User: The target is a putative lipoprotein from Aquificota: MRKIFFFLIVLPFFILSCEKKDHENNRDLHRYTLVDKDGNPVPLPEDKLIVLNFMAYSCSACMEEIPVMKKVIQEKKYRDRFQIIAMVIDSDKGDLSDPVFPIYPNHKQNFVRFPVPGTPTTYIITPEGKKLVTIYGAVTEENFRKYLDEALEKSKKILN

The starting design is a 73-residue minibinder: MEGLSDEQISKAAIFIAVQIELAGKEGLTDDEEYEKAEEKHSKLSLEEKKKVVREFKEKQSPDVFEAIVSLFQ

Backbone model:
């Protein structure tokens, strides 16, 4: 189902241009662009903002921010508004044992839609895939609250 | 960098540079934007490409660096 996008990274650009003329609703395609290492769609909520975290197990800043993100996201103001989804890039194995911070093994095609210039990189996106906030580097409690508040404010503008 | 040909270094450098450029833009990247960024960075000299890869290696863990580089082996 996503074979066209899977081949876009590998194929010559002029062949990809011909394939691009098949314009389905771009908003619907965003629900299919996040996949795990096996090419399976990562489950995304339809009624929450998504905190999409690209990380590595070997990245100490990534691992240090996890408890910070988990603490803040569970605060009353945020816990019903956001879902964290993590993509690990240096391992074939995720960790779904904590529903507050599910970790899926990343697929390289995700780098087309969600560029990752280094880890950690976090995008806060709508269920339709619209990027509201971009975060480079690890968060603190203080700045993560500021980013979450920014995303909530931006999401009101889109819904209005 | 060990065991990478100049061609593999070039491909990794283009990929890394594209990630850095497009991460700075608002909105999601589409295929056209990605292809344009690739074309732009393909024109870097070999020495510029080596610098991109070296700086990425210095900033990332060895496993993250190897994961990205393995895409071009």
């Amino acid at each position: 189902m996503r074979k066209i996008f899977f081949f876009l990274i590998v194929l010559p650009f002029f062949i990809l241009s011909c394939e691009k003329k098949d314009h389905e609703n771009n908003r619907d395609l965003h629900r299919y662009t996040l996949v795990d290492k096996d090419g399976n769609p990562v489950p995304l909520p339809e009624d929450k903002l998504i905190v999409l975290n690209f990380m590595a197990y070997s990245c100490s800043a990534c691992m240090e921010e996890i408890p910070v993100m988990k603490k803040v996201i569970q605060e009353k103001k945020y816990r019903d508004r956001f879902q964290i989804i993590a993509m690990v890039i240096d391992s074939d194995k995720g960790d779904l044992s904590d529903p507050v911070f599910p970790i899926y093994p990343n697929h390289k095609q995700n780098f087309v839609r969600f560029p990752v210039p280094g880890t950690p990189t976090t995008y806060i996106i709508t269920p339709e895939g619209k990027k509201l906030v971009t975060i480079y580097g690890a968060v603190t409690e203080e700045n993560f609250r500021k980013y979450l508040d920014e995303a909530l404010e931006k999401s009101k503008k889109i819904l209005n | 960098m060990e065991g990478l040909s100049d061609e593999q270094i070039s491909k990794a450098a283009i990929f890394i540079a594209v990630q850095i450029e497009l991460a700075g833009k608002e909105g999601l990247t589409d295929d056209e934007e990605y292809e344009k960024a690739e074309e732009k960075h393909s024109k870097l000299s070999l020495e510029e490409k080596k610098k991109v890869v070296r700086e990425f290696k210095e900033k990332q863990s060895p496993d993250v660096f190897e994961a990205i580089v393995s895409l071009f082996q």

Where do they meet?

Advisor: The binder's first helix lies against the target's Phe111, its Pro115–Val116–Pro117 loop and Tyr136. The following loop and second helix reach target Lys131, Val112 and Arg113. Binder residues 60 to 64 meet target loops carrying Ser58, Asp90 and Thr119. Structures and outcomes alike are computed, so each verdict comes from a prediction, not an assay. Each mutant is compared with the incumbent, the best design so far.

User: Would Glu39 to Tyr disrupt binding to the target?

Advisor: No, predicted binding looks undisturbed, and the start remains the incumbent. Neither side chain at this second-helix position holds a steady target contact, which may explain the tolerance. Binder Ile68 loses its contact with target Phe111 at no evident cost.

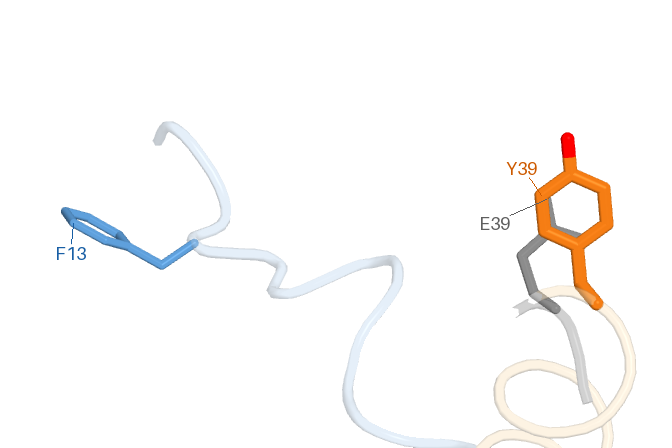
Glu39 to Tyr, with the old side chain in gray, the new one in orange and target Phe13 in blue. Throughout, dashed lines are the polar contacts of just the one model drawn; the text goes by what most predictions agree on, which may be fewer bonds.

User: If we introduce Gln60 to Phe, should we expect the binder to improve?

Advisor: No, expect a steep decline. Gln60, in the loop before the last helix, hydrogen-bonds to the backbone of target Thr119. A phenyl ring cannot make that bond, a plausible cause, though the mutant cannot be placed reliably on the target.

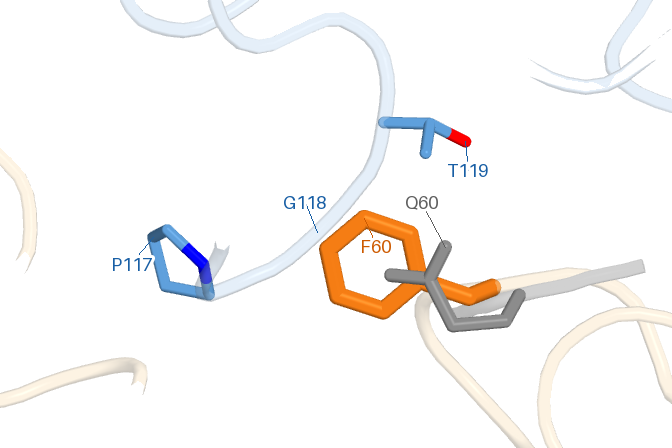
Gln60 to Phe, laid onto the earlier design's pose, with target Pro117, Gly118 and Thr119.

User: Give me a call on Gly27 to Leu: keep, cut, or indifferent?

Advisor: Cut; predicted binding worsens. Gly27 sits in the loop after the first helix, its backbone hydrogen-bonded to target Lys131. Glycine may allow a turn that leucine resists, but the mutant's pose is too uncertain to confirm this.

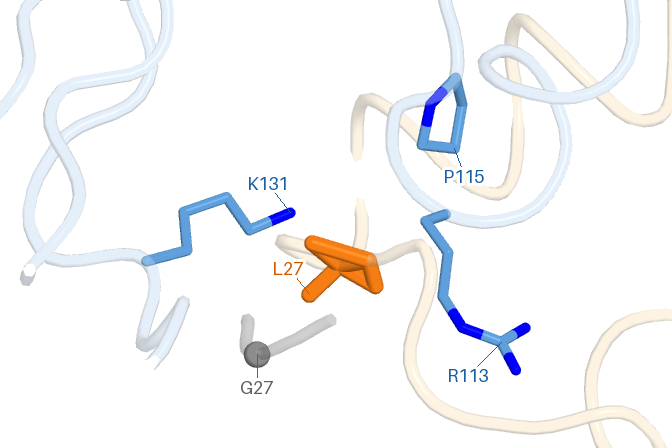
Gly27 to Leu, laid onto the earlier design's pose, with target Arg113, Pro115 and Lys131.

User: Does Tyr34 to Ile hurt binding?

Advisor: Yes, it is predicted to hurt badly. Tyr34 extends from the second helix to rest against target Val112. The shorter, branched isoleucine may fail to span that gap, although no dependable pose emerges for it.

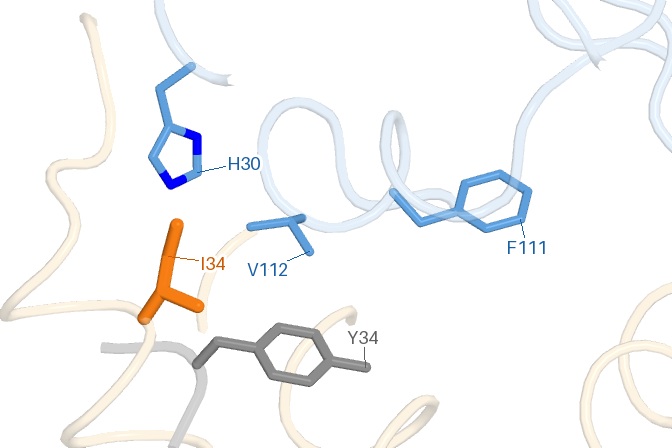
Tyr34 to Ile, with target His30, Phe111 and Val112.

User: Would swapping the incumbent for the mutant with Leu22 to His and Thr29 to Arg improve our hit?

Advisor: No, the prediction is a large setback, with no clear binding arrangement. In the incumbent, first-helix Leu22 lies against target Pro115, and the loop backbone at Thr29 bonds to target Arg113. Histidine could spoil a nonpolar contact, and arginine could repel Arg113, but their effects cannot be separated.

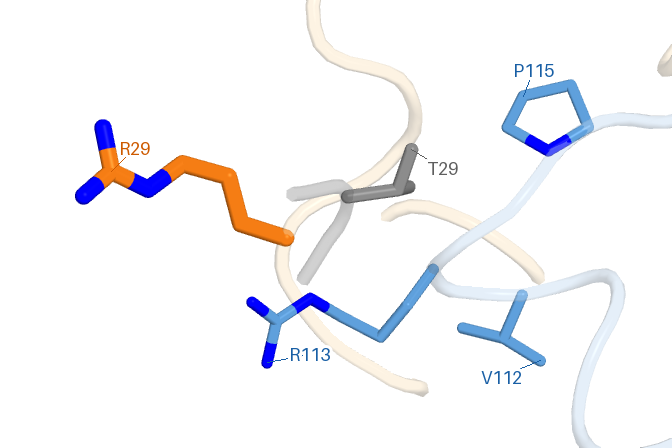
Thr29 to Arg, with target Val112, Arg113 and Pro115.

User: Would Gln19 to Ile disrupt binding?

Advisor: Yes, modelled binding is weaker. From the first helix, Gln19 hydrogen-bonds to the backbone of target Phe111 and Val116 while touching Pro115 and Val116. The mutant's placement is uncertain, but isoleucine has no amide and would presumably leave those backbone groups without a partner.

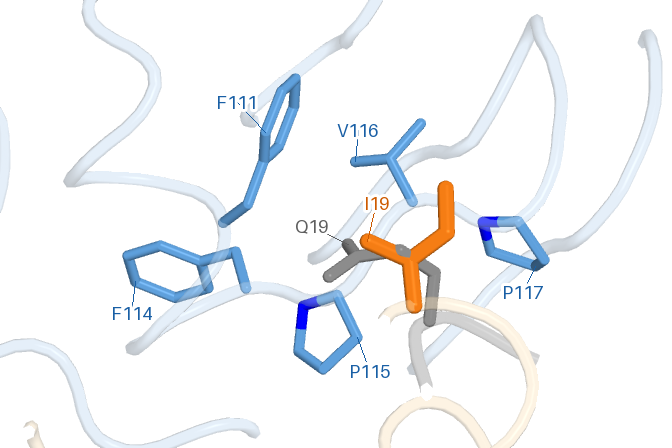
Gln19 to Ile, with target Phe111 and Phe114 through Pro117.

User: With Leu28 to Glu and Leu71 to Met, should we expect an improvement?

Advisor: Yes, improvement is expected, and this becomes the incumbent. Loop residue 28 trades packing against target His30, Phe114 and Gly129 for a hydrogen bond to the Lys131 backbone. In the last helix, flexible Met71 keeps leucine's contact with target Lys108 and also reaches Phe111. Either edit could be responsible. The binder shifts too: Thr29 meets target Val112 and Asp31 bonds to target His30, while binder Gly24 and Lys25 lose their backbone bonds to the target.

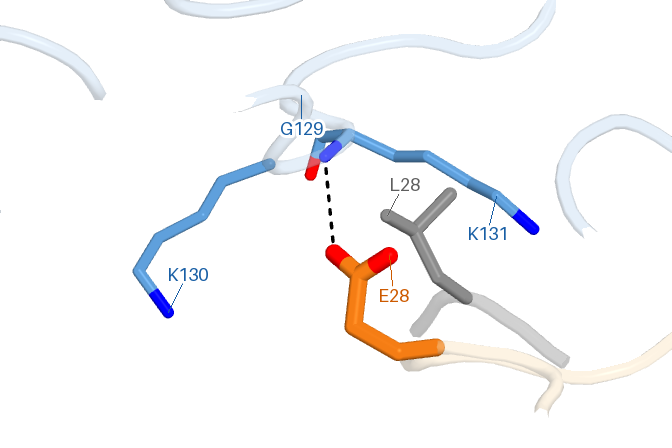
Leu28 to Glu, with the old binder laid onto the new pose beside target Gly129, Lys130 and Lys131.

User: Keep, cut, or indifferent on Ile16 to Trp?

Advisor: Indifferent; computed binding is flat, so Ile16 stays. This first-helix residue has no lasting target contact, whereas tryptophan reaches target Pro117 in a shifted pose. An added contact need not bring a gain.

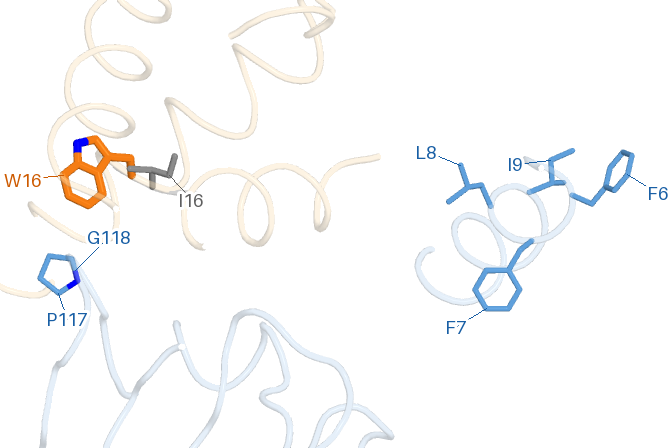
Ile16 to Trp, with target Phe6 through Ile9, Pro117 and Gly118.

User: Does Asp63 to Gly hurt binding?

Advisor: No, it is predicted to help greatly, and Gly63 is carried forward. Asp63, early in the last helix, touches target Ser58 but puts a negative charge near target Asp90. Glycine only grazes both, so relief of repulsion is a likely explanation. The pose adjusts, and binder Gln19 regains a bond to the target's Phe111 backbone.

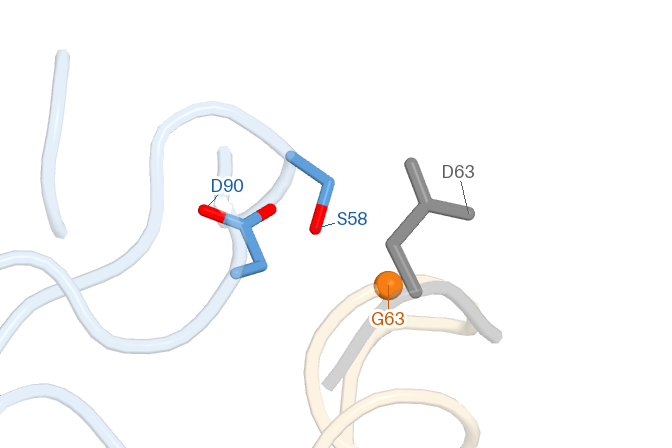
Asp63 to Gly, with target Ser58 and Asp90.

User: Would a mutant with Ser61 to Ile and Gly63 to His improve on the incumbent?

Advisor: No, expect a major setback. Loop residue Ser61 touches and hydrogen-bonds to target Ser58, whereas neither new residue holds a target contact. The binder moves, loosening its first helix from target Phe111, Pro115 and Pro117. The missing hydroxyl, the added bulk or both may be to blame.

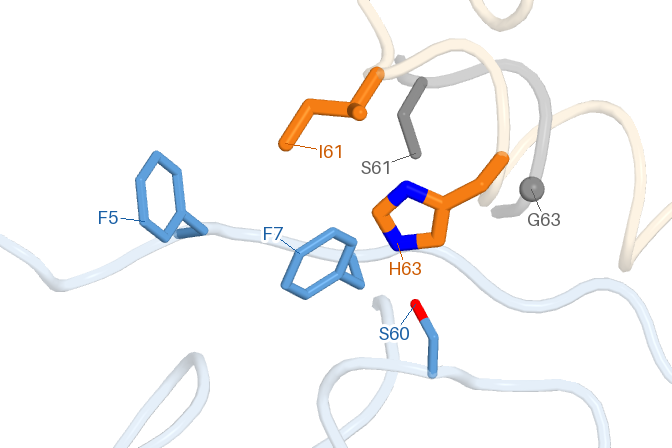
Ser61 to Ile and Gly63 to His, with the old binder laid onto the new pose and target Phe5, Phe7 and Ser60.

User: Would Gln19 to Asn, Ser61 to Thr and Gly63 to Ala disrupt binding?

Advisor: Yes, severely, by the prediction. The shorter Asn19 keeps the bond to target Val116 but misses Phe111. Thr61 loses target Ser58 despite retaining a hydroxyl, though Ala63 now touches Ser58 and bonds to it through its backbone. In the altered pose, binder Gln60 also lets go of target Gly118 and Thr119. Each edit looks conservative, and none can be singled out.

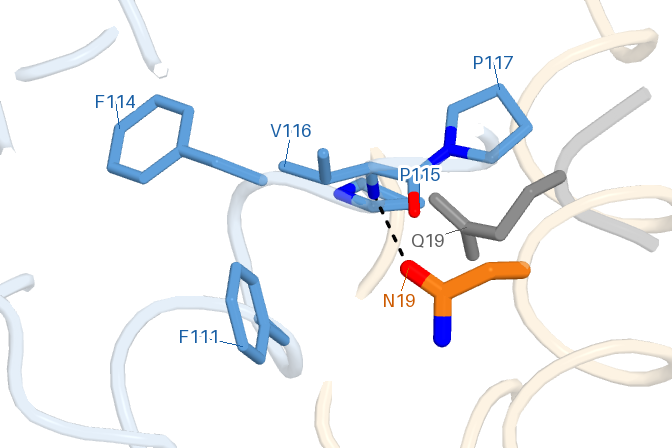
Gln19 to Asn, with target Phe111 and Phe114 through Pro117.

User: If we introduce Leu22 to Ala, should the binder improve?

Advisor: No, expect a decline. Alanine still touches target Pro115, but the pose changes. Leucine's larger nonpolar surface probably covers the proline ring better.

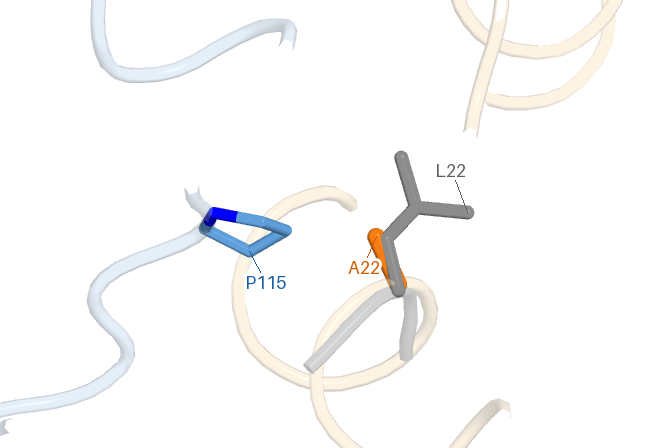
Leu22 to Ala, with target Pro115.

User: What is the call on Asp31 to Glu: keep, cut, or indifferent?

Advisor: Keep; predicted binding improves, giving a new incumbent. Before the edit, Asp31 in the second helix rests against target His30. Glutamate instead hydrogen-bonds to target Gln109 and lies against Val112, perhaps because its extra methylene adds reach. As the binder resettles, Met71 regains target Phe111, while Gln19 loses its bond to that residue.

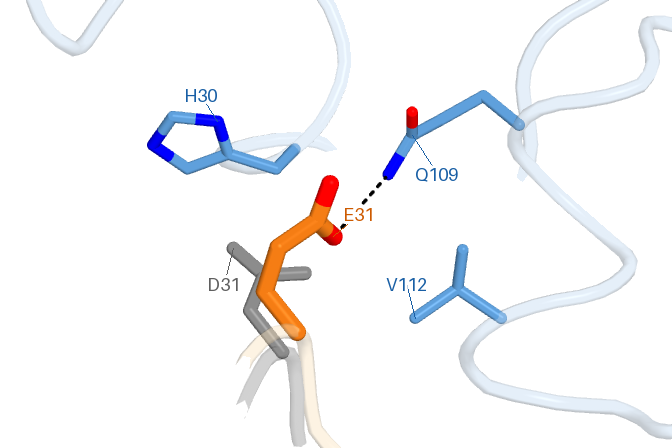
Asp31 to Glu, with target His30, Gln109 and Val112.

User: Do Glu33 to Asp, Ser70 to Lys and Phe72 to Val together hurt binding?

Advisor: No, they help in the prediction, and all three join the incumbent. Position 33 is in the second helix and the others are in the last. None steadily touches the target before or after, so their own contacts do not explain the gain. Elsewhere, binder Gln19 and Thr29 pick up bonds to the target backbone at Phe111 and Val112, respectively.

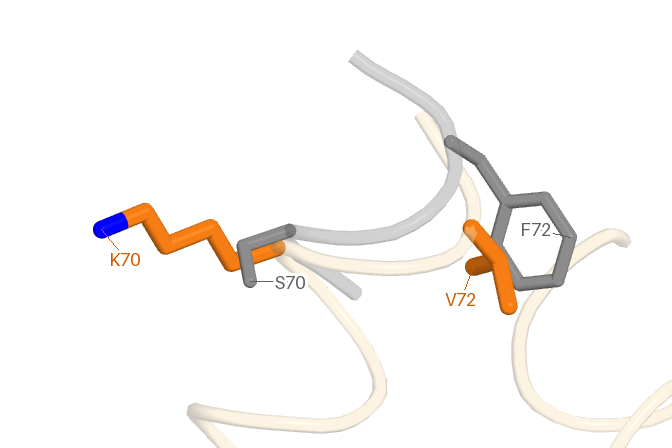
Ser70 to Lys and Phe72 to Val, with no target residue close enough to draw.

User: Would trading the incumbent for the Gln60 to His, Ser61 to Leu mutant improve our hit?

Advisor: No, it is a large computed setback. His60 still touches target Gly118 but lacks the bond to Thr119, and Leu61 merely brushes target Ser58, where serine makes a hydrogen bond. Losing both polar anchors plausibly unsettles the interface, as binder Gln19 and Glu31 also shed contacts.

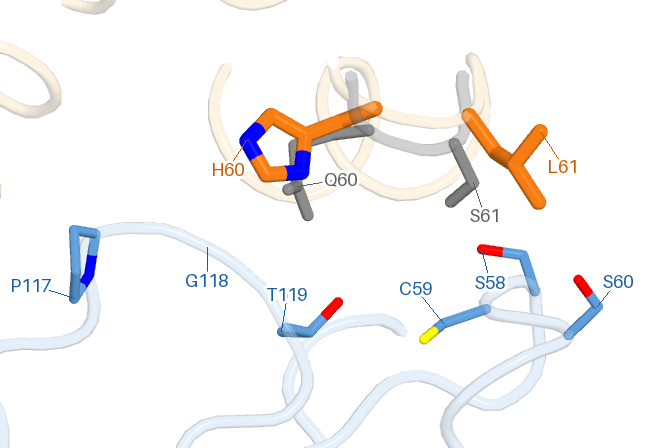
Gln60 to His and Ser61 to Leu, with target Ser58 through Ser60 and Pro117 through Thr119.

User: Would Gln19 to His disrupt binding?

Advisor: Yes, binding is predicted to suffer. Histidine preserves the packing against target Phe111, Pro115 and Val116 and the bond to Val116, but not the bond to Phe111. Glutamine's long, flexible amide seems better suited to bridging both backbone sites.

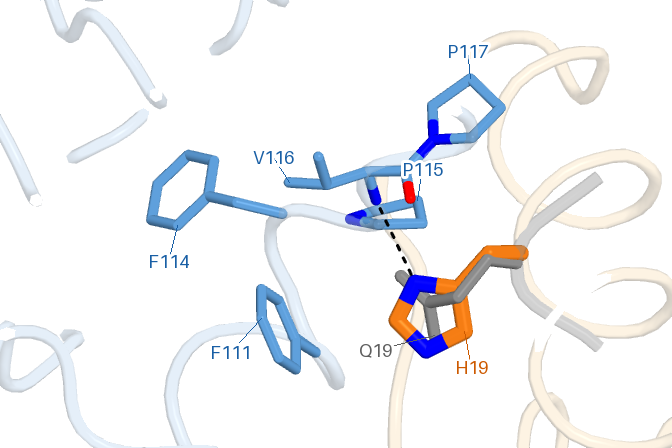
Gln19 to His, with target Phe111 and Phe114 through Pro117.

User: Should we expect a gain from Phe15 to Trp, Glu31 to Ala and Phe56 to Val?

Advisor: No, a decline is expected. First-helix Trp15 meets target Phe111 just as phenylalanine does. Ala31 hardly reaches target Val112, and third-helix Val56 loses a faint contact with target Pro117. Binder Gln19 also drops its bond to Phe111. Thinner packing may be the cause, but no edit is isolated.

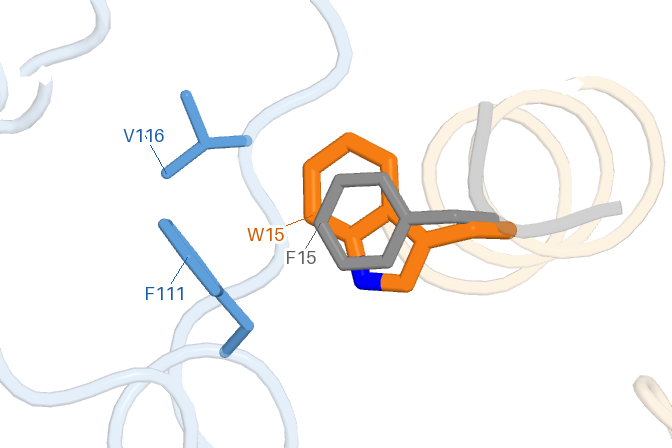
Phe15 to Trp, with target Phe111 and Val116.

User: Give me a call on Ala23 to Thr with Val64 to Ser: keep, cut, or indifferent?

Advisor: Indifferent; modelled binding is level, and the incumbent stays. First-helix Thr23 adds contact with target Pro115 but loses the backbone bond to Tyr136. Last-helix Ser64 hydrogen-bonds to target Thr119, which valine only skims. Binder Gln19 meanwhile loses target Phe111 and Pro115, so gains and losses may cancel.

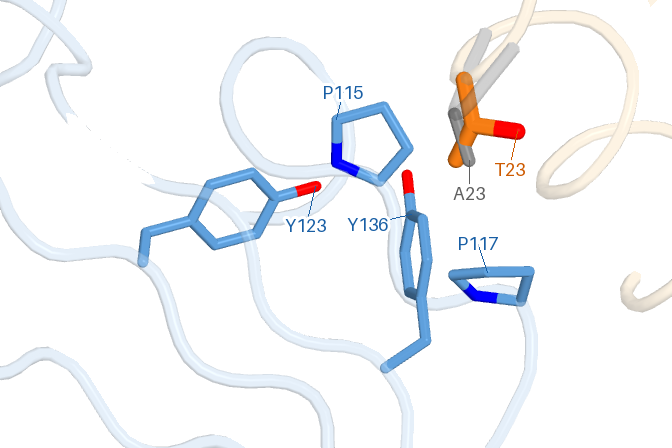
Ala23 to Thr, with target Pro115, Pro117, Tyr123 and Tyr136.

User: Does combining Leu22 to Phe, Glu28 to Arg and Gly63 to Asp hurt binding?

Advisor: Yes, predicted binding falls sharply. Phe22 still meets target Pro115. Arg28 gives up the bond to target Lys131 and sits against the like-charged Arg113. Asp63 touches target Ser58 and reverses an earlier favorable edit. The two charge changes are reasonable suspects, though their shares are unknown.

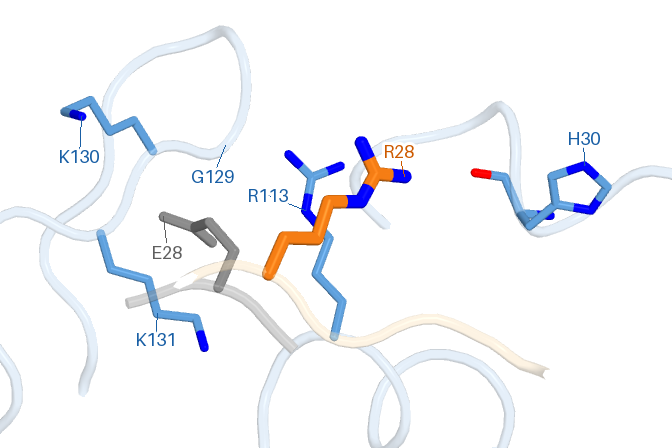
Glu28 to Arg, with target His30, Arg113 and Gly129 through Lys131.

User: Which design ranks best overall?

Advisor: The best is the standing incumbent: MEGLSDEQISKAAIFIAVQIELAGKEGETDEEDYEKAEEKHSKLSLEEKKKVVREFKEKQSPGVFEAIVKMVQ

It carries Leu28 to Glu, Asp31 to Glu, Glu33 to Asp, Asp63 to Gly, Ser70 to Lys, Leu71 to Met and Phe72 to Val. Its predicted binding is far better than the start's, and its interface is modelled with confidence.

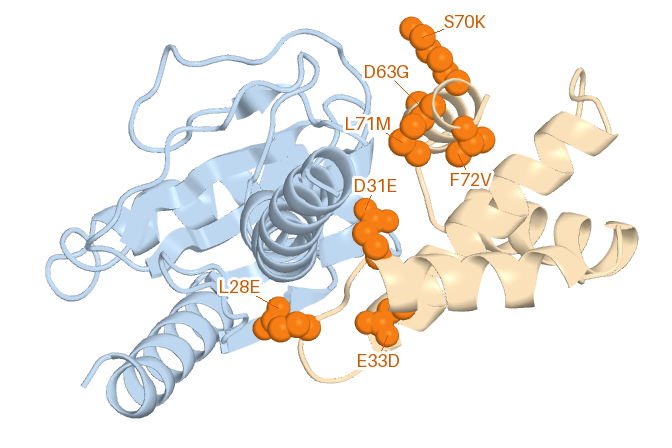
The whole final complex, with the target pale blue, the binder pale orange and side chains that differ from the start as orange spheres.

User: What does this target want from a binder?

Advisor: The predictions favor polar side chains that pair with the target's backbone: Gln19 for target Phe111 and Val116, Gln60 for Thr119, Glu28 for Lys131 and Thr29 for Val112. They also favor a small Ser61 bonded to target Ser58, and glycine at 63 near target Asp90.

Around those bonds, they favor nonpolar packing: binder Phe15 and Met71 on target Phe111, Leu22 on Pro115, Ile20 and Ala23 on Pro117, and the Tyr34 ring and Glu31 chain on Val112.

They argue against an acid at binder position 63, shrinking Leu22 or Tyr34, and replacing Gln19, Gly27 or Gln60. Larger residues at 61 and arginine near target Arg113 also look unfavorable, though that evidence comes only from combined edits.